# Mutating a nanobody against a Pseudomonas response regulator

The target was a Pseudomonas response regulator, or possibly one domain of it: MGAGPAVLHVLLVEDDSTLRLLACEAIEALGHRAHACESAEAAEQMLRANAFQVLLSDVGLGGRSGLELARQVRDEYSGMHLVLASGHAVDLTREGLGMARLLPKPYDLAQLSALLGELAK

The starting binder was a nanobody: QVQLQESGGGLVQAGGSLRLSCAASGTTSSIIVTGWYRQAPGKERELVAGIARDGRTAYADSVKSRFTISRDNAKNTVYLQMNSLKPEDTAVYYCAALVVGRGLLQYWGQGTQVTVSS

This is the structural model for those sequences.
């Protein structure tokens, strides 16, 4: 059984519906699977029902923050890659998320493509 | 390569309607999402409506129920029907296409001005 490029199942957490559509389509076009939620609370429900390889979450969600969600995933789903999108500087090491990747907003889709390509290796 | 040409902008009174068109040419089979963005003076560009290859659509809350995005595949044209226009809809509207190649590329039209007078 050869090790081909991994197909990532990505949990996308984004409260803006247009950005959610765009990012989902981008992820799928890159050969991965996307499941999108609009809140950290919905993401938690999805995590209990499905297996994912990547969390891609906005930091600034309307309810629970993406940082709080990422720490929960760090603790409960130790094999998942964590990616946080933020328009502000975030010291991930100080937040206990030194293993996570920061995706500065606004990010372009070339940045997303490169990130997922790295994670799929 | 994808090339995009917008048309349909102009001056309209509040409460009026406009239909924007985005005609695509080139390798249009590679387009996975077409979107309409707008940029008002002093503001960041905002994605207001998008349509995926499979026909799913999404709208920004500020335009939901007033704007409708649609596609005519035979003409390689995406439309934005804008109803019940408000002065705050005044902006340059850009068509953009997300395209799959060696990665993801986004192509932009030149933009069309929409001005809504009170």
């Amino acid at each position: 059984m050869g090790a081909g490029p991994a197909v990532l199942h990505v949990l996308l957490v984004e409260d803006d519906s247009t950005l959610r559509l765009l990012a989902c389509e981008a992820i799928e076009a890159l050969g991965h699977r996307a499941h999108a939620c609009e809140s950290a609370e919905a993401a938690e429900q999805m995590l209990r029902a499905n297996a994912f390889q990547v969390l891609l979450s906005d930091v600034g969600l309307g309810g629970r923050s993406g940082l709080e969600l990422a720490r929960q995933v760090r603790d409960e789903y130790s094999g998942m890659h964590l990616v946080l999108a933020s328009g502000h500087a975030v010291d991930l090491t100080r937040e206990g998320l030194g293993m996570a990747r920061l995706l500065p907003k606004p990010y372009d889709l070339a940045q997303l493509s490169a990130l997922l390509g790295e994670l799929a290796k | 390569q994808v090339q995009l040409q917008e048309s349909g902008g102009g001056l309209v009174q509040a409460g009026g309607s406009l239909r924007l068109s985005c005609a695509a040419s080139g390798t249009t089979s590679s387009i996975i999402v077409t979107g309409w963005y707008r940029q008002a003076p002093g503001k960041e560009r905002e994605l207001v409506a998008g349509i995926a290859r499979d026909g799913r659509t999404a709208y920004a809350d500020s335009v939901k129920s007033r704007f409708t995005i649609s596609r005519d595949n035979a003409k390689n044209t995406v439309y934005l029907q804008m109803n019940s226009l408000k002065p705050e809809d005044t902006a340059v509207y850009y068509c953009a296409a997300l395209v799959v190649g060696r990665g993801l590329l986004q192509y932009w039209g030149q933009g069309t001005q929409v001005t809504v007078s009170s």

Residues are numbered sequentially along each chain, not by an antibody scheme. All structures and effects described here were computed rather than measured, and real binding may differ.

The site was a helical target surface where Leu21, Leu22, Ala26, Ala29, Leu30 and Leu109 lay beside polar Ser17 and Thr18 and acidic Glu25. The nanobody's first binding loop, CDR1, met Leu22, Glu25 and Ala29. CDR2 ran from Ser17 to Glu25, and CDR3 covered the hydrophobic patch around Leu109. Each design was compared with the parent sequence, meaning the best one so far.

## Ala52 to Lys, Tyr59 to Ser

This variant showed far poorer predicted binding and could not be docked reliably. In CDR2, Ala52 had rested against target Glu25, and the Tyr59 backbone had hydrogen-bonded to target Ser17. Lysine complements glutamate in charge but may have been too long here.

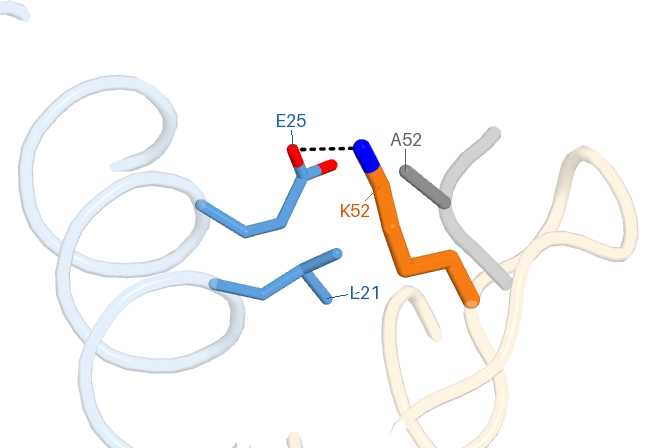
Ala52 to Lys, with the old side chain gray, the new one orange, and target Leu21 and Glu25 blue. Each close-up shows one of several predicted models, with close polar atoms joined by dashes; some don't hold up in repeat predictions, and the text doesn't count them.

## Ala58 to Ser, Tyr59 to Ser

The two serines made predicted binding weaker. Ala58 had fitted against target Ser17, Thr18 and Leu21, and Ser58 added hydrogen bonds to the first two. The backbone bond from binder position 59 moved to Thr18, while binder Ile32 lost target Glu25. The new bonds may not have repaid the cost of removing water from polar groups.

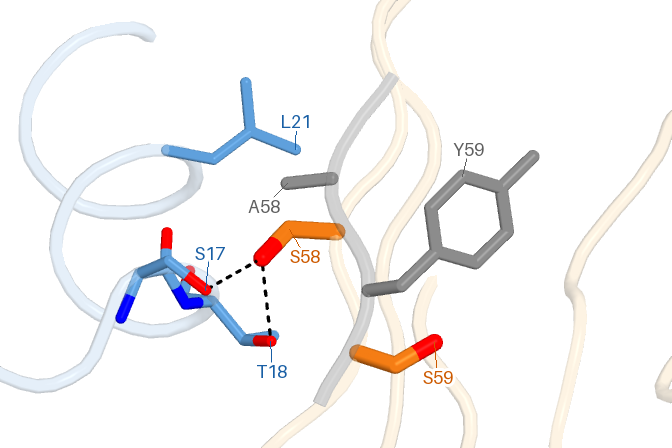
Ala58 to Ser and Tyr59 to Ser beside target Ser17, Thr18 and Leu21.

## Ile32 to Val, Val33 to Ile

According to the model, this CDR1 exchange likely had little effect on binding. Val32 kept target Ala29 but lost Glu25, while Ile33 added target Leu21, so the changes may have cancelled. The parent sequence was retained.

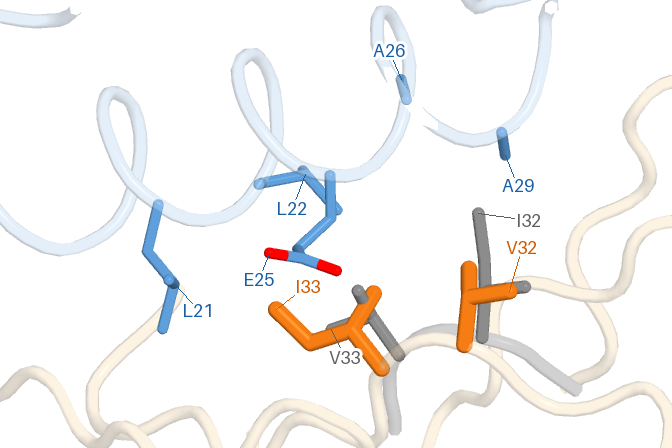
Ile32 to Val and Val33 to Ile near target Leu21, Glu25 and Ala29.

## Arg56 to Ile, Ala58 to Leu, Leu98 to Val, Val100 to Asn

The quadruple variant showed much poorer computed binding, with no dependable placement. It removed the salt bridge from Arg56 to target Glu25, enlarged Ala58, and shortened Leu98, which had contacted target Leu22, Ala26 and Leu109. Any of these could have contributed.

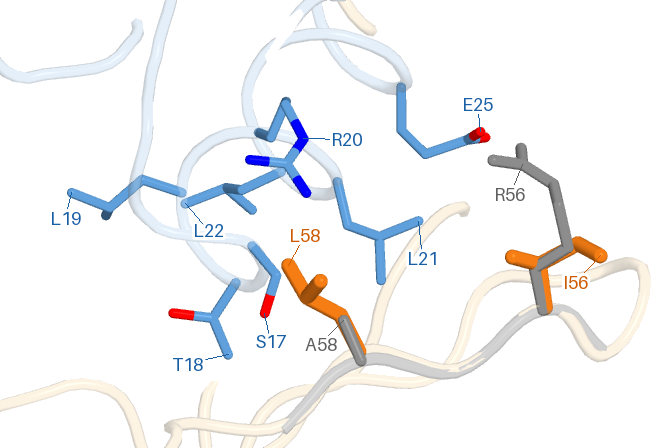
Ala58 to Leu and Arg56 to Ile, overlaid on the parent pose near target Thr18, Leu21 and Glu25.

## Ala58 to Arg, Leu98 to Asp, Val100 to Thr, Leu104 to Asp

These mutations made predicted binding far weaker and left the complex uncertain. Leu98 and Leu104 had both lain against target Ala26 and Leu109, a nonpolar surface probably ill suited to charged aspartates.

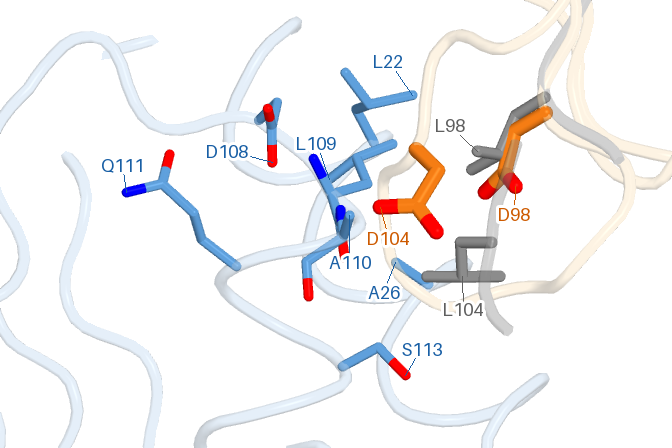
Leu98 to Asp and Leu104 to Asp, overlaid on the parent pose near target Ala26 and Leu109.

## Val33 to Leu, Asp54 to Ser

The model indicated that this pair likely enhanced binding. Leu33 kept target Leu22 and Glu25 and also reached Leu21. Asp54 had held a negative charge near Glu25, whereas Ser54 made no lasting contact. Better packing, reduced repulsion or both could explain the gain, and both mutations entered the parent sequence.

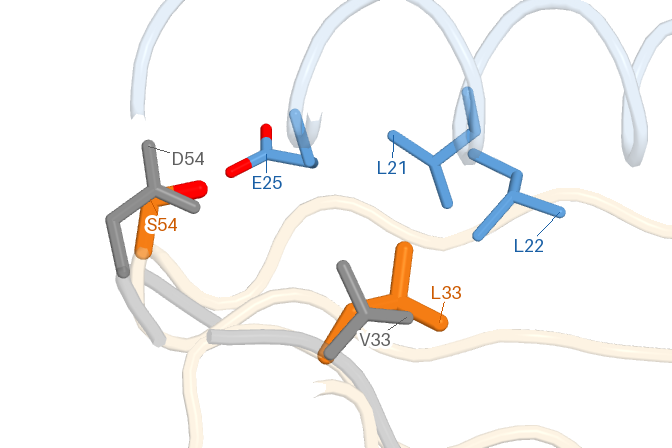
Val33 to Leu and Asp54 to Ser with target Leu21, Leu22 and Glu25.

## Ile32 to Val, Leu105 to Ala

This variant showed better predicted binding and became the parent sequence. Ile32 had pressed against target Glu25, while Val32 only grazed Glu25 and Ala29. Leu105 had lacked a steady contact, and Ala105 brushed target Leu109. Binder Leu98 gained Glu25, so smaller neighbors may have let CDR3 settle, although the contacts explain the gain only partly.

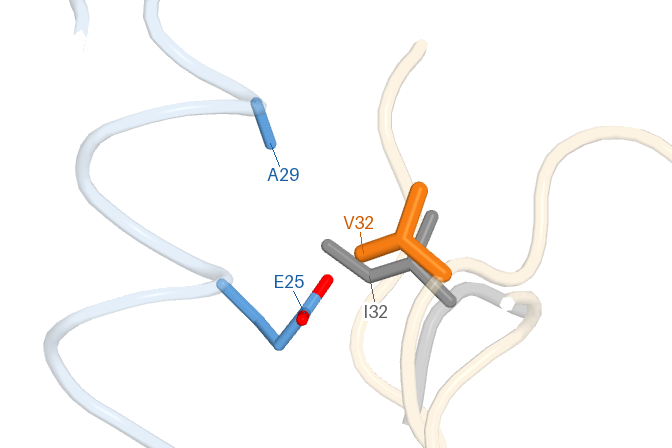
Ile32 to Val beside target Glu25 and Ala29.

## Tyr59 to Asp, Leu98 to Ile, Leu104 to Trp, Gln106 to Asn

Together these made computed binding much weaker, and no convincing complex emerged. Leu104 had fitted among target Ala26, Leu30 and Leu109, with Leu98 alongside. Both replacements were hydrophobic, so shape may matter here, though the other two mutations could also be responsible.

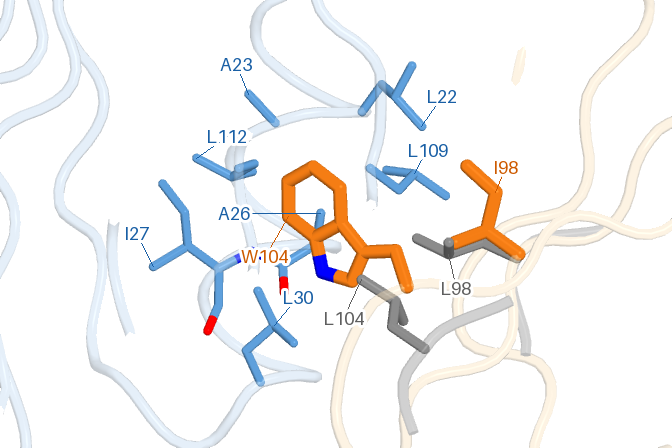
Leu104 to Trp and Leu98 to Ile, overlaid on the parent pose near target Ala26, Leu30 and Leu109.

## Leu33 to Tyr, Gly50 to Leu, Leu98 to Ile, Val100 to Asp

By the model's account, this set likely diminished binding greatly. Leu33 and Leu98 had both contacted target Glu25 and nearby leucines, and Val100 had covered target Ala29. Altered shapes or the new charge may have spoiled that fit, but the pose was too uncertain to tell.

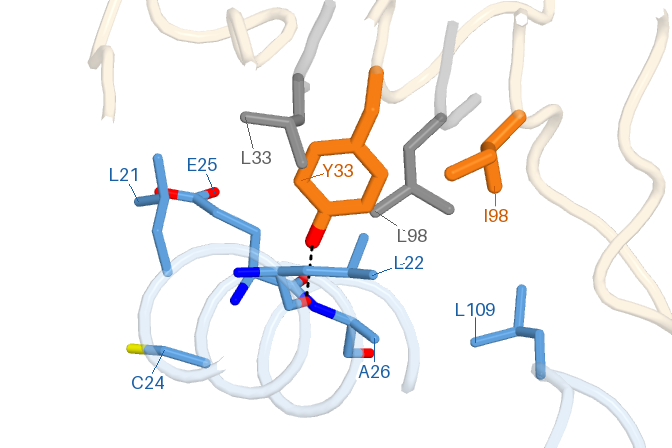
Leu33 to Tyr and Leu98 to Ile near target Leu22, Glu25 and Leu109.

## Leu98 to Gly, Ala105 to Ser

The double variant showed poorer predicted binding. Leu98 had spanned target Glu25, Ala26 and Leu109, but glycine only skimmed Leu109, and Ser105 lost its light contact there. Removing the leucine side chain was the likelier cause.

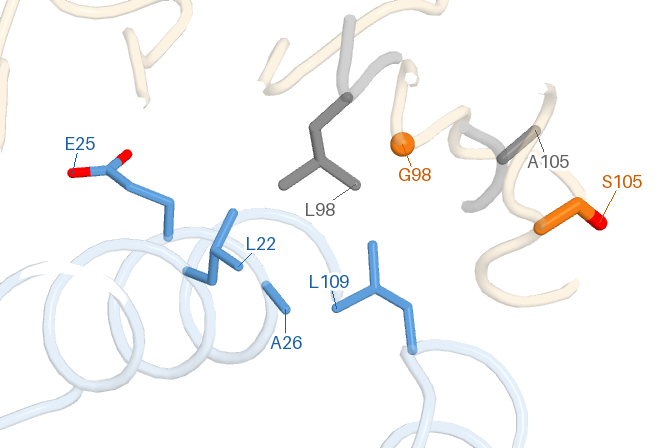
Leu98 to Gly and Ala105 to Ser near target Glu25, Ala26 and Leu109.

## Leu33 to His, Ala52 to Ile

This pair made modelled binding far weaker. His33 hydrogen-bonded to the backbone of target Leu22 but lost Leu21, which Ile52 now reached. Despite some gains elsewhere, binder Ala58, Leu98 and Leu104 lost target Ser17, Glu25 and Leu109, respectively. The new contacts apparently came at the expense of the wider fit.

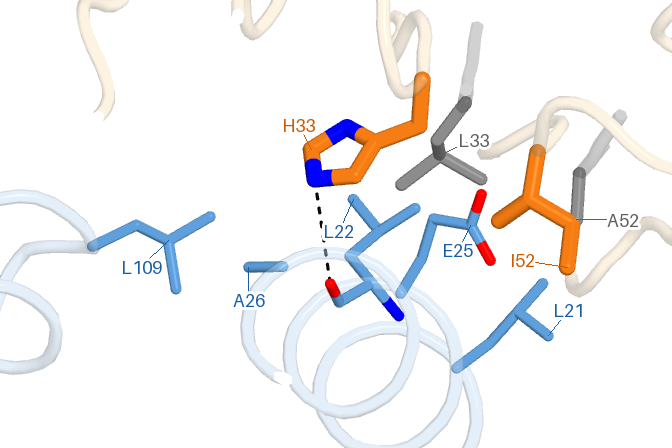
Leu33 to His and Ala52 to Ile beside target Leu21, Leu22 and Glu25.

## Leu33 to Ile, Ser54 to Gly, Val100 to Arg, Ala105 to Leu

The model suggested that these mutations likely diminished binding sharply. Ile33 traded target Leu21 for Ala26, and Arg100 replaced packing against target Ala29 with a hydrogen bond to its backbone. The nanobody shifted, and its Ala58, Leu98 and Leu104 lost the same contacts as in the preceding design.

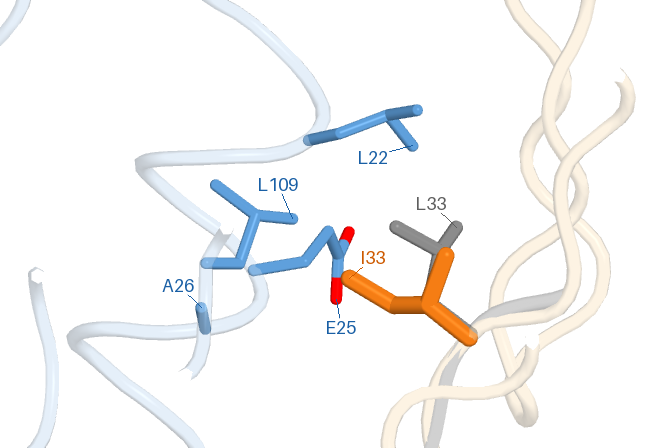
Leu33 to Ile near target Leu22, Glu25 and Ala26, with the parent overlaid on the new pose.

## Leu33 to Ile, Ala105 to Leu

This variant showed poorer predicted binding. Ile33 kept the partners of Leu33, but Leu105 lost the light touch on target Leu109, and binder Leu98 lost target Glu25. The decline was milder than before, suggesting that Gly54, Arg100 or both had added to the earlier damage.

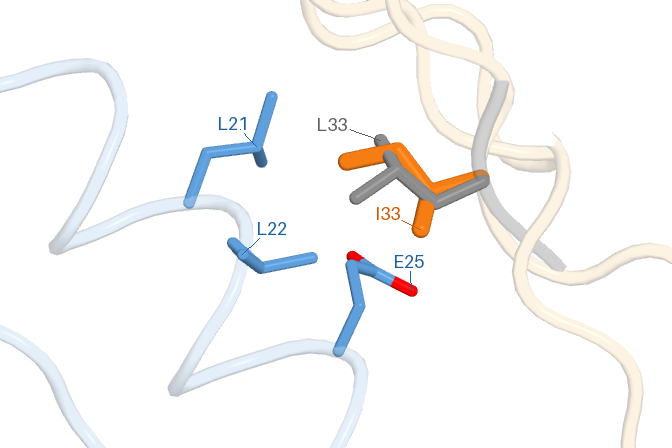
Leu33 to Ile beside target Leu21, Leu22 and Glu25.

## Gly50 to Trp, Leu98 to Lys

These mutations made expected binding far weaker, leaving no trustworthy pose. Gly50 had scarcely reached target Leu21. Tryptophan may have overfilled that space, or lysine may have been unwelcome beside nonpolar target Ala26 and Leu109.

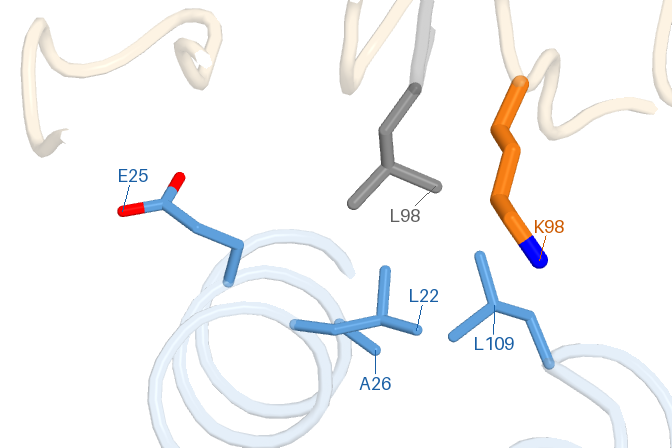
Leu98 to Lys near target Glu25, Ala26 and Leu109.

## Gly50 to Leu, Leu98 to Pro

In the model, this pair likely diminished binding severely, and docking was inconclusive. Proline restricts the backbone and lacks leucine's reach, so it may have disrupted the CDR3 contacts with target Ala26 and Leu109. The effect of Leu50 could not be separated.

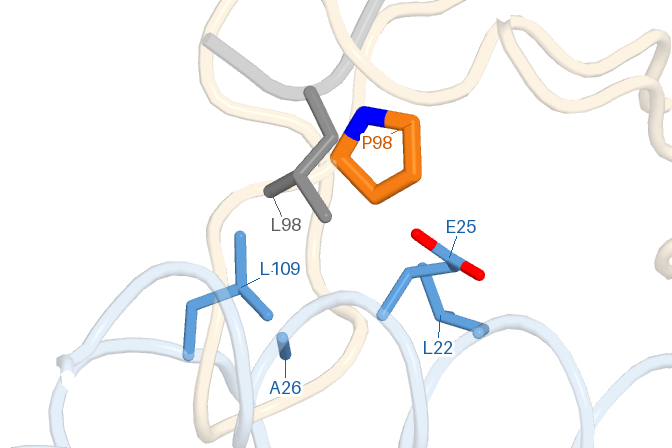
Leu98 to Pro, overlaid on the parent pose near target Ala26 and Leu109.

## Ala52 to Ile, Ala58 to Gln, Leu98 to Val, Gln106 to Tyr

This variant showed much poorer computed binding and no reliable orientation. The two alanines had sat against target Ser17, Thr18, Leu21 and Glu25. Enlarging them may have crowded CDR2, while valine offered less reach toward target Leu109.

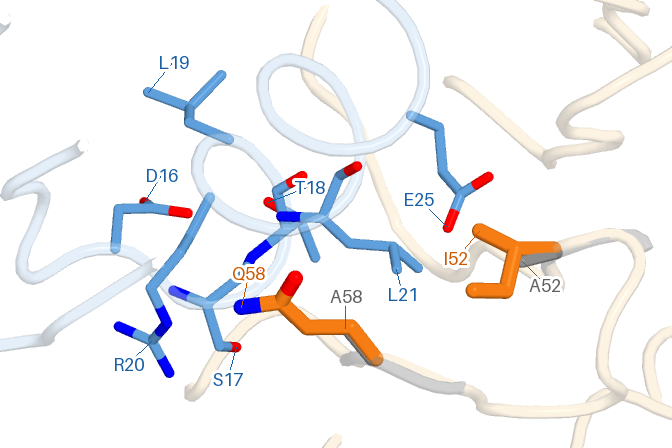
Ala58 to Gln and Ala52 to Ile, overlaid on the parent pose near target Ser17, Leu21 and Glu25.

## Gly50 to Leu, Tyr59 to Thr, Val100 to Met, Gln106 to Trp

These mutations made predicted binding stronger, and all were carried forward. Gly50 and Gln106 had made only glancing contacts, but Leu50 lay against target Thr18 and Leu22, and Trp106 also covered Leu22. Thr59 preserved the backbone bond to target Ser17, while Met100 met target Ala29 more loosely than valine had.

Binder Val32 closed in on target Glu25 and Ala29, although binder Leu33, Leu47 and Leu98 each lost a partner. Fuller burial of target Leu22 plausibly outweighed those losses. The earlier setbacks involving Leu50 may therefore have come from its companion mutations.

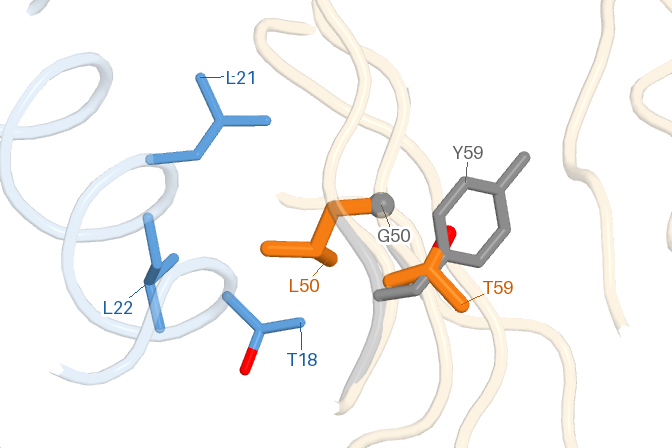
Gly50 to Leu and Tyr59 to Thr beside target Thr18, Leu21 and Leu22.

## Arg56 to Pro, Leu104 to Asn

According to the model, this pair likely diminished binding greatly, with no clear docking position. Arg56 had leaned on target Leu21, and Leu104 on target Ala26, Leu30 and Leu109. Proline may have distorted CDR2, and polar asparagine probably matched the hydrophobic patch poorly.

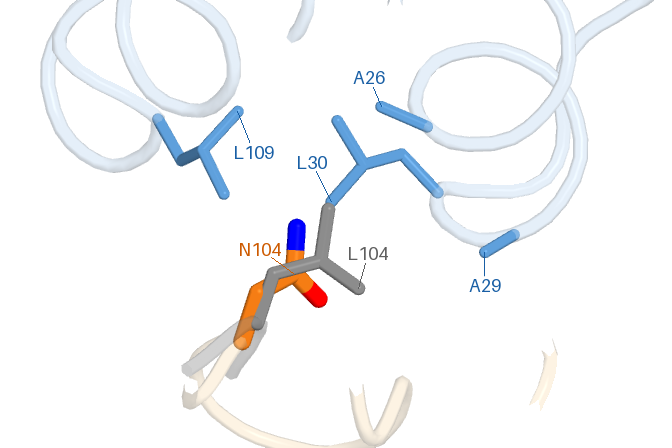
Leu104 to Asn, overlaid on the parent pose near target Ala26, Leu30 and Leu109.

## Leu33 to Tyr, Leu50 to Lys

This variant showed far poorer predicted binding and could not be placed with confidence. Both leucines had contacted target Leu22, where a bulky ring and a charge were probably hard to accommodate.

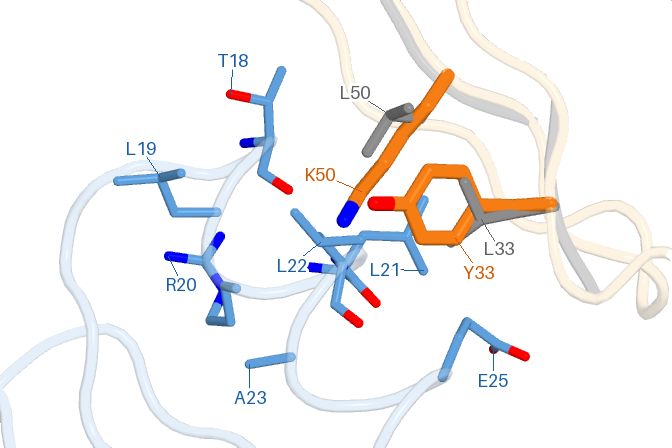
Leu33 to Tyr and Leu50 to Lys, overlaid on the parent pose near target Thr18, Leu22 and Glu25.

## The resulting design and the target's preferences

The best design overall was: QVQLQESGGGLVQAGGSLRLSCAASGTTSSIVLTGWYRQAPGKERELVALIARSGRTATADSVKSRFTISRDNAKNTVYLQMNSLKPEDTAVYYCAALVMGRGLAWYWGQGTQVTVSS

It carried Ile32 to Val, Val33 to Leu, Gly50 to Leu, Asp54 to Ser, Tyr59 to Thr, Val100 to Met, Leu105 to Ala and Gln106 to Trp. It was predicted to bind far better than the starting nanobody, with a confidently modelled interface.

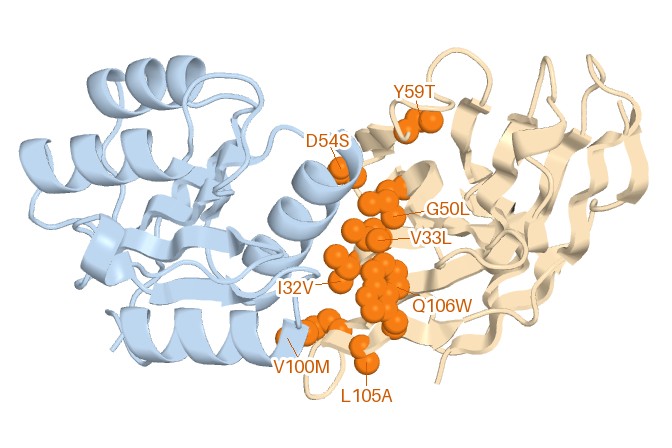
The final complex, with the target pale blue, the binder pale orange and mutated side chains as orange spheres.

The predictions favored closely fitting hydrophobic cover for the target's leucines. Binder Leu33, Leu50 and Trp106 surrounded target Leu22, while Leu98 and Leu104 held the patch around target Leu109. In CDR2, they favored small alanines at 52 and 58, Arg56 against target Leu21, a neutral residue at 54, and a backbone hydrogen bond from 59 to target Ser17. The smaller Val32 and Ala105 were favored together.

The predictions disfavored charged or polar residues against the hydrophobic patches, added bulk at binder positions 52 and 58, and rings at 33. Every design that replaced binder Leu98 or Leu104 fared worse, and extra hydrogen bonds did not make up for lost packing. Because mutations always came in groups, these preferences are inferences from combinations.